User: The target is bacterial methylated-DNA--protein-cysteine methyltransferase.

Target sequence: MDAAALDDAVRRHFAIAAAHPDGLSLGILDSPLGPLLAATDHAAVVLLEFAEPARLDRQLQRLRLHFPMAASLRDSPLLGQLKRELQQYFDGTRTRFDVPLSFPGTPFQRRVWQQLLTIPYGETRAYEDLAAELGAVSAARAVGTANGSNRLAILIPCHRVVNKNGSLGGYGGGLWRKQHLLTLESAQRSLL

Starting minibinder: MKIKVKQFVRKNGTLYFIVKNPDGTEKEFDTFDELFDYLRENYFPDILDDDELEDKILDLVEIQ

Folding the sequences together gives this model.
Amino acid sequence: MDAAALDDAVRRHFAIAAAHPDGLSLGILDSPLGPLLAATDHAAVVLLEFAEPARLDRQLQRLRLHFPMAASLRDSPLLGQLKRELQQYFDGTRTRFDVPLSFPGTPFQRRVWQQLLTIPYGETRAYEDLAAELGAVSAARAVGTANGSNRLAILIPCHRVVNKNGSLGGYGGGLWRKQHLLTLESAQRSLL
Amino acid sequence: MKIKVKQFVRKNGTLYFIVKNPDGTEKEFDTFDELFDYLRENYFPDILDDDELEDKILDLVEIQ
């Protein structure tokens, strides 16, 4: 996916502006697992999802349901920081992200996402165990649903949640990406 | 029965949604996530896949 394709898609769904205080900065970031669609507001990263050319319009339509209509395709300090931290993550030299995150949601969604942020690099948790930690032993399915609603791939480590038997469960970016992320983190942890 | 869902943008740039129920009542939501939960519970309890429901809601929403 290239910058012209992103520009065309964004113009179909957003008013394009120079930097706007209430708008988004949008960009495509390269990764070993394919391009990532990224969005930031003035203060934080609000979106990081694996971009699929066939799904790009739908991804942008969904983003518009959550955030203001104006967008900028200009680079921004936060997008630059995010790009550097992701490069370091995929190079195996970064295990924690410093870029500020914004992840609005229902109270339950936010509790799940906050709990995900506590899972250390290179470790995993079972859905059942997260549900128990949240005081909702019977809510493993609801935890799975909230885990899948994460809009900040990699940054909120929903890929670190697996079934109790070790099988992967689901992942919005596809199970091959989830496996790659887990393998990357596991390999680096054994070197530390 | 038909519901109508409209998305609005406030002067400060934030979003809100209004659902007009078939009985004529209206309900306002300040976030998509609140709208999502309301619509699942009251109109689409059988759609278990979140992406499927979000896509359906996206098709319902009229942007103002």
């Amino acid at each position: 996916m290239d910058a012209a394709a992103l520009d065309d898609a964004v113009r179909r769904h957003f008013a394009i502006a120079a930097a706007h205080p209430d708008g988004l900065s949008l960009g495509i970031l390269d990764s070993p697992l394919g391009p990532l669609l990224a969005a930031t507001d003035h203060a934080a990263v609000v979106l990081l999802e694996f971009a699929e050319p066939a799904r790009l319009d739908r991804q942008l339509q969904r983003l518009r349901l959550h955030f203001p209509m104006a967008a900028s395709l200009r680079d921004s300090p936060l997008l630059g920081q995010l790009k550097r931290e992701l490069q370091q993550y995929f190079d195996g030299t970064r295990t924690r992200f410093d870029v500020p995150l914004s992840f609005p949601g229902t109270p339950f969604q936010r509790r799940v996402w906050q709990q995900l942020l506590t899972i250390p690099y290179g470790e995993t948790r079972a859905y059942e165990d997260l549900a128990a930690e949240l005081g909702a032993v019977s809510a493993a399915r609801a935890v799975g649903t909230a885990n899948g609603s994460n809009r900040l791939a990699i940054l909120i480590p929903c890929h670190r949640v697996v079934n109790k038997n070790g099988s992967l469960g689901g992942y919005g970016g596809g199970l091959w990406r989830k496996q790659h992320l887990l393998t990357l983190e596991s390999a680096q942890r054994s070197l530390l | 029965m038909k519901i109508k869902v409209k998305q609005f943008v406030r002067k400060n740039g934030t979003l809100y949604f209004i659902v007009k129920n078939p009985d004529g009542t209206e309900k306002e939501f300040d976030t998509f996530d609140e709208l999502f939960d309301y619509l699942r519970e009251n109109y689409f309890p059988d759609i278990l896949d979140d992406d499927e429901l979000e896509d359906k809601i996206l098709d319902l929403v009229e942007i103002q």

Advisor: All structures and binding outcomes here are predictions from computed models of the complex, not measurements.

User: What would you expect changing the binder's valine 61 to tyrosine to do to binding?

Advisor: Probably weaken it, so the starting design remains the incumbent. The binder's Val61, in its second helix, rests against the target's Leu65. With tyrosine, the model cannot place the binder reliably. The large ring may not fit there, though no dependable structure shows a clash.

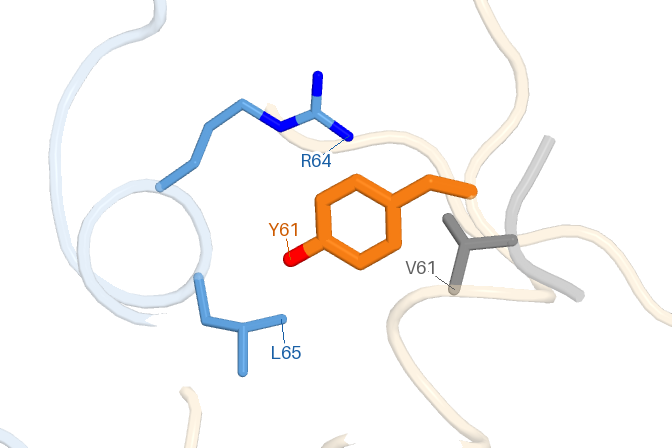
Valine 61 to tyrosine near the target's Arg64 and Leu65, with the old side chain gray, the new one orange and target residues blue. In every panel, a dashed line is a polar contact in that particular model; the text follows the consensus of the predictions, so the two can differ.

User: Characterise the binding outcome of aspartate 51 to threonine.

Advisor: Predicted binding improves, and this variant becomes the incumbent. In the binder's second helix, Asp51 makes a backbone hydrogen bond with the target's Arg62. Thr51 instead hydrogen-bonds to the target's Gln109 and sits against its Thr145. The binder's Asp49 and Asp50 also gain contacts, with the target's Ala142, Thr145 and Thr106. A small side chain offering both a hydroxyl and a methyl seems to suit this partly polar patch.

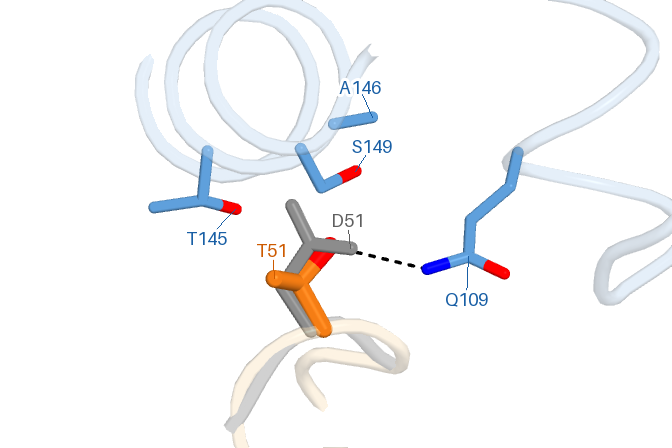
Aspartate 51 to threonine, with the target's Gln109, Thr145, Ala146 and Ser149.

User: Does glutamine 7 to leucine improve complementarity with the target?

Advisor: No, predicted binding is far worse, and Gln7 stays. This residue in the binder's first strand only grazes the target's Arg64 and Leu65, yet the leucine variant has no trustworthy docked arrangement. Such light contact does not explain so large a loss.

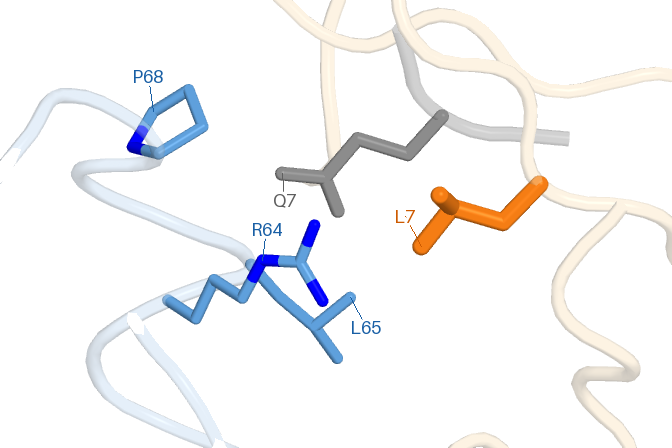
Glutamine 7 to leucine, with the target's Arg64, Leu65 and Pro68.

User: Does glutamate 62 to asparagine improve the binder's affinity?

Advisor: Yes, predicted affinity rises, and Asn62 is carried forward. Neither residue holds a steady target contact from this spot in the binder's second helix. Elsewhere, the binder's Leu15 gains contact with the target's Phe67, and the binder's Asp50 with the target's Phe108. The benefit may be indirect, perhaps from removing a charge on an acidic helix.

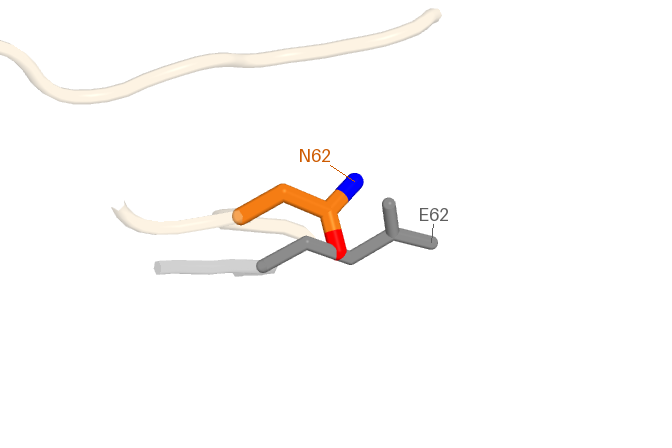
Glutamate 62 to asparagine, with no target residue near enough to be drawn.

User: What happens to binding with threonine 51 to tyrosine?

Advisor: Predicted binding falls sharply, so Thr51 stays. The binder's Tyr51 lies against the target's Arg62, giving up threonine's hydrogen bond to the target's Gln109 and its contact with Thr145. The binder's Asp49 and Asp50 lose contacts too. Tyrosine also has a hydroxyl, but probably carries it too far out, on too bulky a ring.

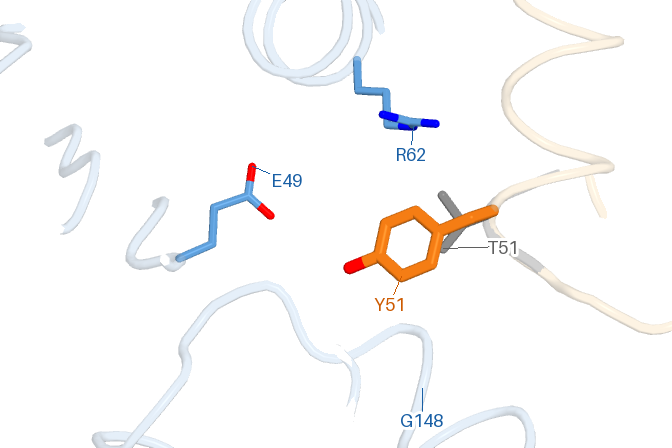
Threonine 51 to tyrosine, with the target's Glu49, Arg62 and Gly148.

User: Should I worry about combining phenylalanine 32 to valine, aspartate 33 to tyrosine and arginine 40 to glutamine?

Advisor: Yes, binding is predicted to be much weaker, and none is kept. All three sit in the binder's first helix. Phe32 nestles against the target's Leu65 and His66, which valine hardly reaches. Tyr33 gains a hydrogen bond to the backbone of the target's Gly105, which aspartate only skims. Position 40 has no lasting contact either way. The binder's Asp49 and Thr51 also lose their hydrogen bonds to the target. Lost aromatic packing is a plausible cause, but no substitution is isolated.

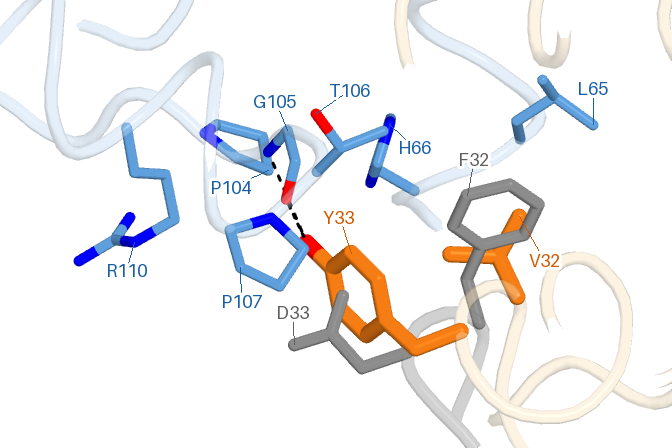
Phenylalanine 32 to valine and aspartate 33 to tyrosine, with target residues including Leu65, His66, Gly105 and Thr106.

User: What would you expect from glutamine 7 to glutamate?

Advisor: Probably much weaker binding, leaving the incumbent in place. In this incumbent, the binder's Gln7 hydrogen-bonds to the backbone of the target's Arg64. Glu7 forms a salt bridge with that arginine instead, and the binder shifts. Its Leu15 leaves the target's His66 and Phe67, and its Phe36 leaves the target's Thr106. The charge pair seems to come at the expense of packing elsewhere.

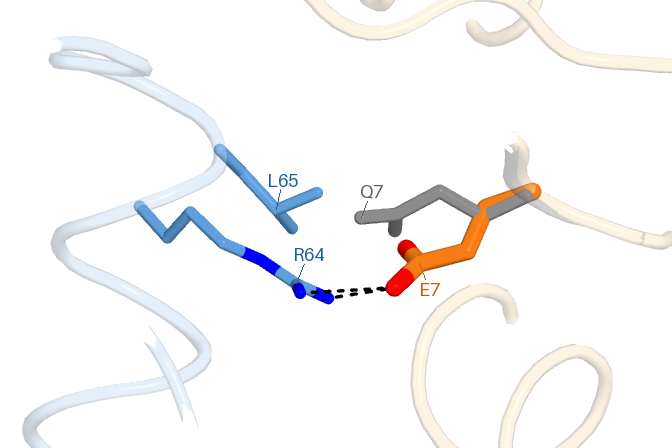
Glutamine 7 to glutamate, with the target's Arg64 and Leu65.

User: Characterise the outcome of aspartate 59 to tyrosine.

Advisor: Predicted binding is severely impaired, so Asp59 stays. From the binder's second helix, it forms a salt bridge with the target's Arg58. With tyrosine, no convincing complex emerges. Losing the charge, adding bulk or both could be responsible.

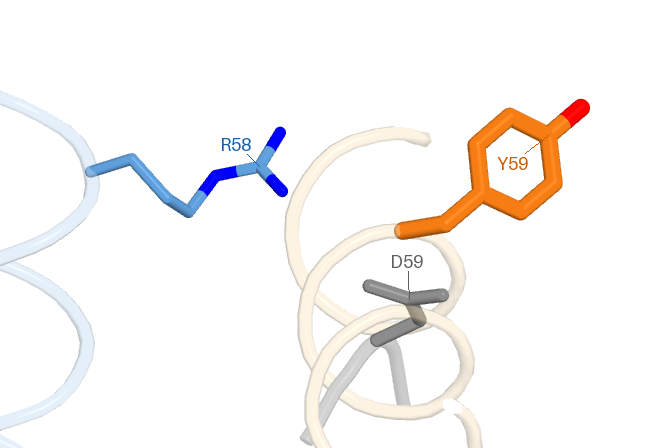
Aspartate 59 to tyrosine, with the target's Arg58.

User: Does glutamate 54 to glutamine improve the fit at the interface?

Advisor: No, modelled binding worsens greatly, and Glu54 is retained. This residue in the binder's second helix makes a salt bridge with the target's Arg62 and a hydrogen bond with its Gln109. Glutamine is nearly the same shape but neutral, and the binder's placement becomes uncertain. That suggests the negative charge matters here.

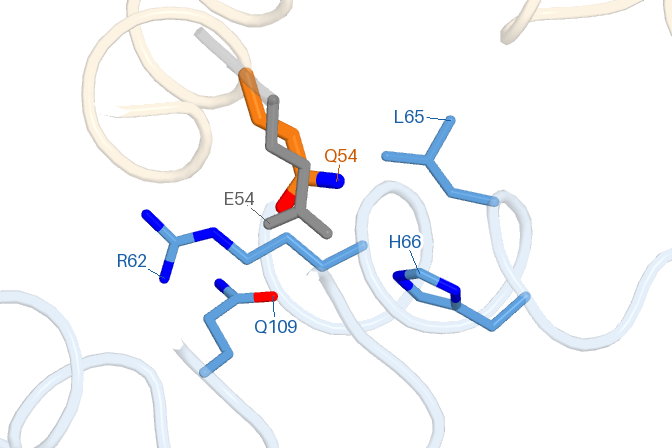
Glutamate 54 to glutamine, with the target's Arg62, Leu65, His66 and Gln109.

User: Does isoleucine 63 to valine improve affinity?

Advisor: No, predicted affinity drops, and the incumbent stands. The binder's Ile63, at the end of its second helix, leans on the target's Arg64. Valine keeps that contact and adds the target's Met69, while the binder's Phe17 meets the target's Leu65. These gains do not account for the decline.

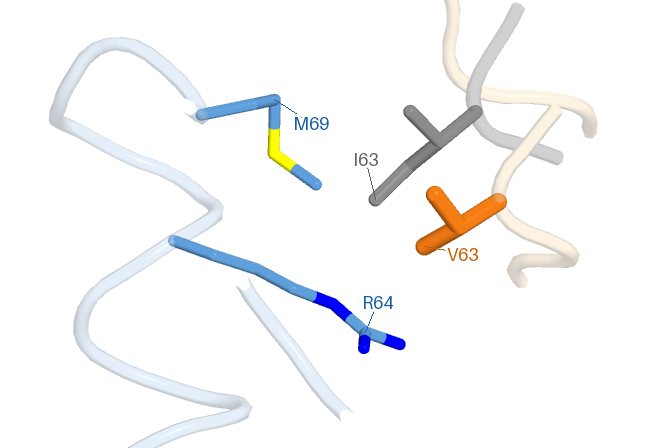
Isoleucine 63 to valine, with the target's Arg64 and Met69.

User: What happens to binding with valine 61 to glutamate?

Advisor: It decreases steeply in the prediction, so Val61 stays. The binder's valine now only brushes the target's Arg64 and Leu65. Glutamate forms a salt bridge with that arginine, but the binder's Ile63 loses contact with it, and the binder's Leu15 parts from the target's His66. Taken with the tyrosine result, this suggests that position 61 prefers something small and nonpolar.

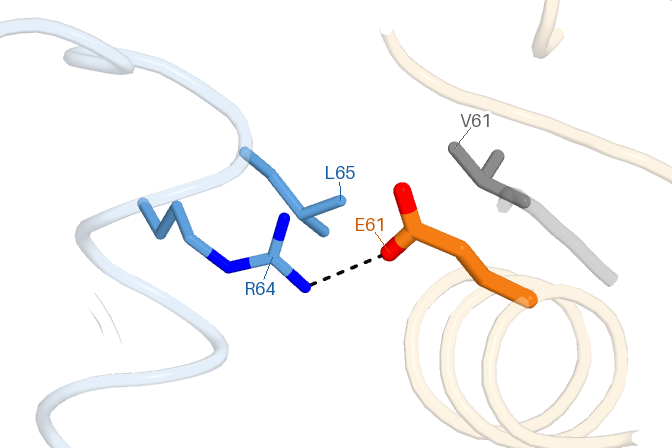
Valine 61 to glutamate, with the target's Arg64 and Leu65.

User: Should I worry about combining leucine 15 to proline, aspartate 33 to asparagine and isoleucine 63 to glutamate?

Advisor: No, binding is predicted to be far stronger, and all three enter the incumbent. In the binder's second strand, Leu15 touches the target's His66, Phe67 and Pro68, whereas proline keeps only Pro68. The binder's Asn33 hydrogen-bonds to the backbone of the target's Gly105, plausibly because its amide can donate a hydrogen where aspartate cannot. The binder's Glu63 gives up isoleucine's contact with the target's Arg64.

Elsewhere, the binder's Gln7 bonds to the backbone of the target's Leu65, and the binder's Phe17 settles against that leucine. The binder's Glu54 loses its salt bridge to the target's Arg62, so its value probably goes beyond that pairing. No single substitution can take the credit.

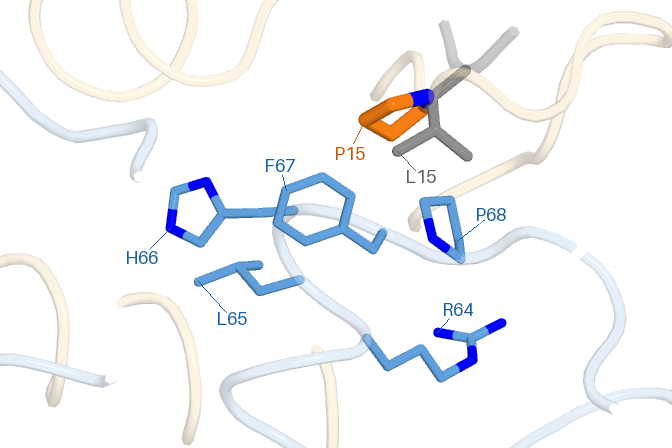
Leucine 15 to proline, with the target's Arg64, Leu65, His66, Phe67 and Pro68.

User: What would you expect aspartate 49 to tyrosine to do?

Advisor: Probably weaken binding, so Asp49 is kept. From the loop before the binder's second helix, it touches the target's Ala142 and hydrogen-bonds to its Thr145. Tyrosine merely rests on that threonine. The binder's Asp50 and Thr51 also lose their hydrogen bonds to the target's Thr106 and Gln109. The ring appears to unsettle this polar network, despite added contacts from the binder's first helix.

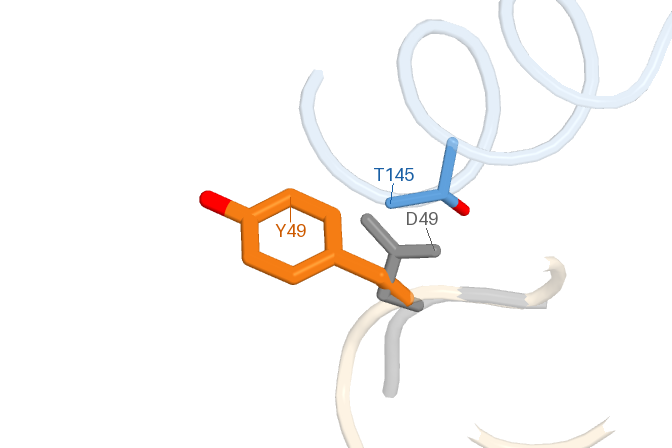
Aspartate 49 to tyrosine, with the target's Thr145.

User: Characterise the combined outcome of glycine 13 to leucine, proline 15 to methionine and aspartate 49 to glutamate.

Advisor: Predicted binding is heavily impaired, and the incumbent is unchanged. In the binder's second strand, Gly13 scarcely meets the target, while Leu13 reaches the target's Ala15, His20 and Ala70 and pairs backbones with its Met69. The binder's Met15 loses proline's contact with the target's Pro68. The binder's Glu49 keeps the hydrogen bond to the target's Thr145 and adds a salt bridge to its Arg141.

Meanwhile, the binder's Gln7 and Asn33 lose hydrogen bonds to the target's Leu65 and Gly105 backbones. The new contacts may displace more useful ones, but the substitutions cannot be judged separately.

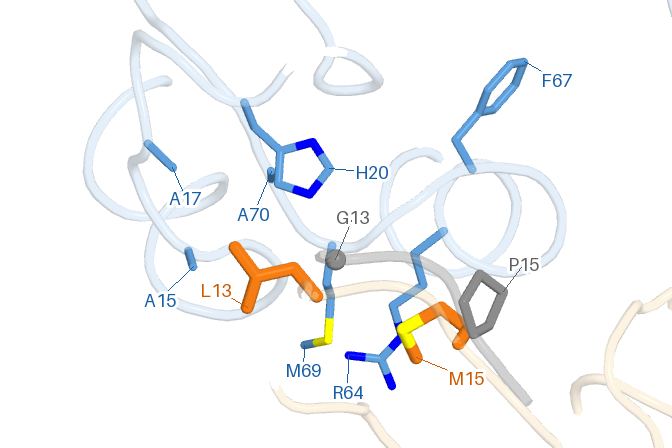
Glycine 13 to leucine and proline 15 to methionine, with target residues including Ala15, His20, Phe67, Met69 and Ala70.

User: On this incumbent, does glutamine 7 to leucine improve complementarity?

Advisor: No, predicted binding is about the same, and Gln7 stays. Leucine cannot make glutamine's hydrogen bonds to the backbone of the target's Arg64 and Leu65. However, the binder's Gly13 gains a backbone bond with the target's Met69, and the binder's Pro15 reaches the target's His66, which may compensate. The same substitution was very costly earlier, so its effect seems to depend on the surrounding design.

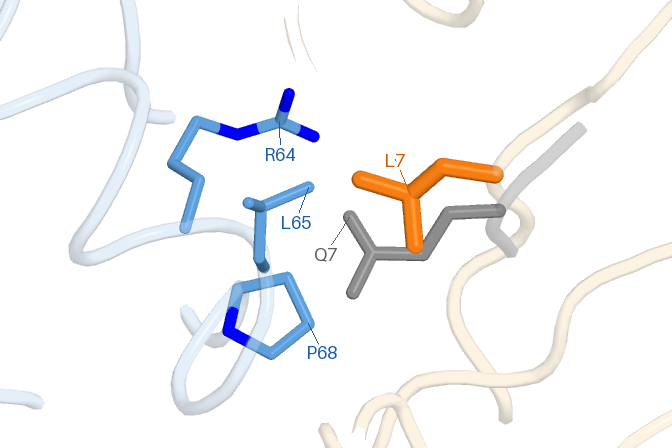
Glutamine 7 to leucine, with the target's Arg64, Leu65 and Pro68.

User: Does aspartate 55 to glycine improve affinity?

Advisor: No, predicted affinity is roughly steady, and Asp55 is retained. In the binder's second helix, it forms salt bridges with the target's Arg58 and Arg62, which glycine cannot make. The binder's Glu54 takes up the pairing with that Arg62, perhaps cushioning the loss.

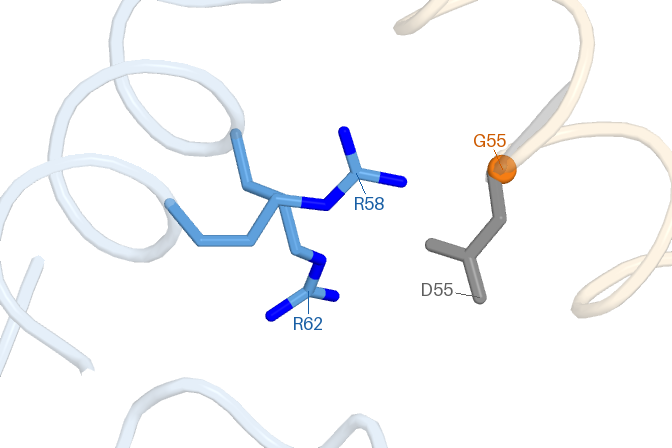
Aspartate 55 to glycine, with the target's Arg58 and Arg62.

User: Which design is best overall, and what does this target want from a binder?

Advisor: The best carries Pro15, Asn33, Thr51, Asn62 and Glu63. It is predicted to bind far better than the start, through a confidently modelled interface.

Final sequence: MKIKVKQFVRKNGTPYFIVKNPDGTEKEFDTFNELFDYLRENYFPDILDDTELEDKILDLVNEQ

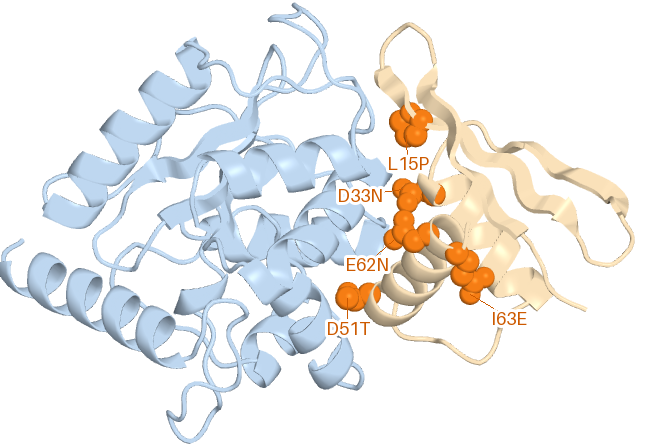
The final complex, with the target pale blue, the binder pale orange and side chains that differ from the start as orange spheres.

The predictions favor nonpolar cover for the target's Leu65, supplied by the binder's Phe17, Phe32 and Leu58, and for the target's Pro68, supplied by the binder's Val9 and Pro15. Near the target's Arg58 and Arg62, they favor acids at binder positions 54 and 59, while the one at 55 appears dispensable.

Compact polar residues at binder positions 49 to 51 suit the target's Thr106, Gln109 and Thr145, with threonine the best tried at 51. The binder's Gln7 and Asn33 offer amides to the target's backbone, though the first is replaceable in the final design and the second is never tested alone. Binder position 62 does better with asparagine than glutamate.

The predictions disfavor tyrosine at binder positions 49, 51, 59 and 61. They also disfavor glutamate at 7 or 61, where a new salt bridge to the target's Arg64 comes with lost packing elsewhere.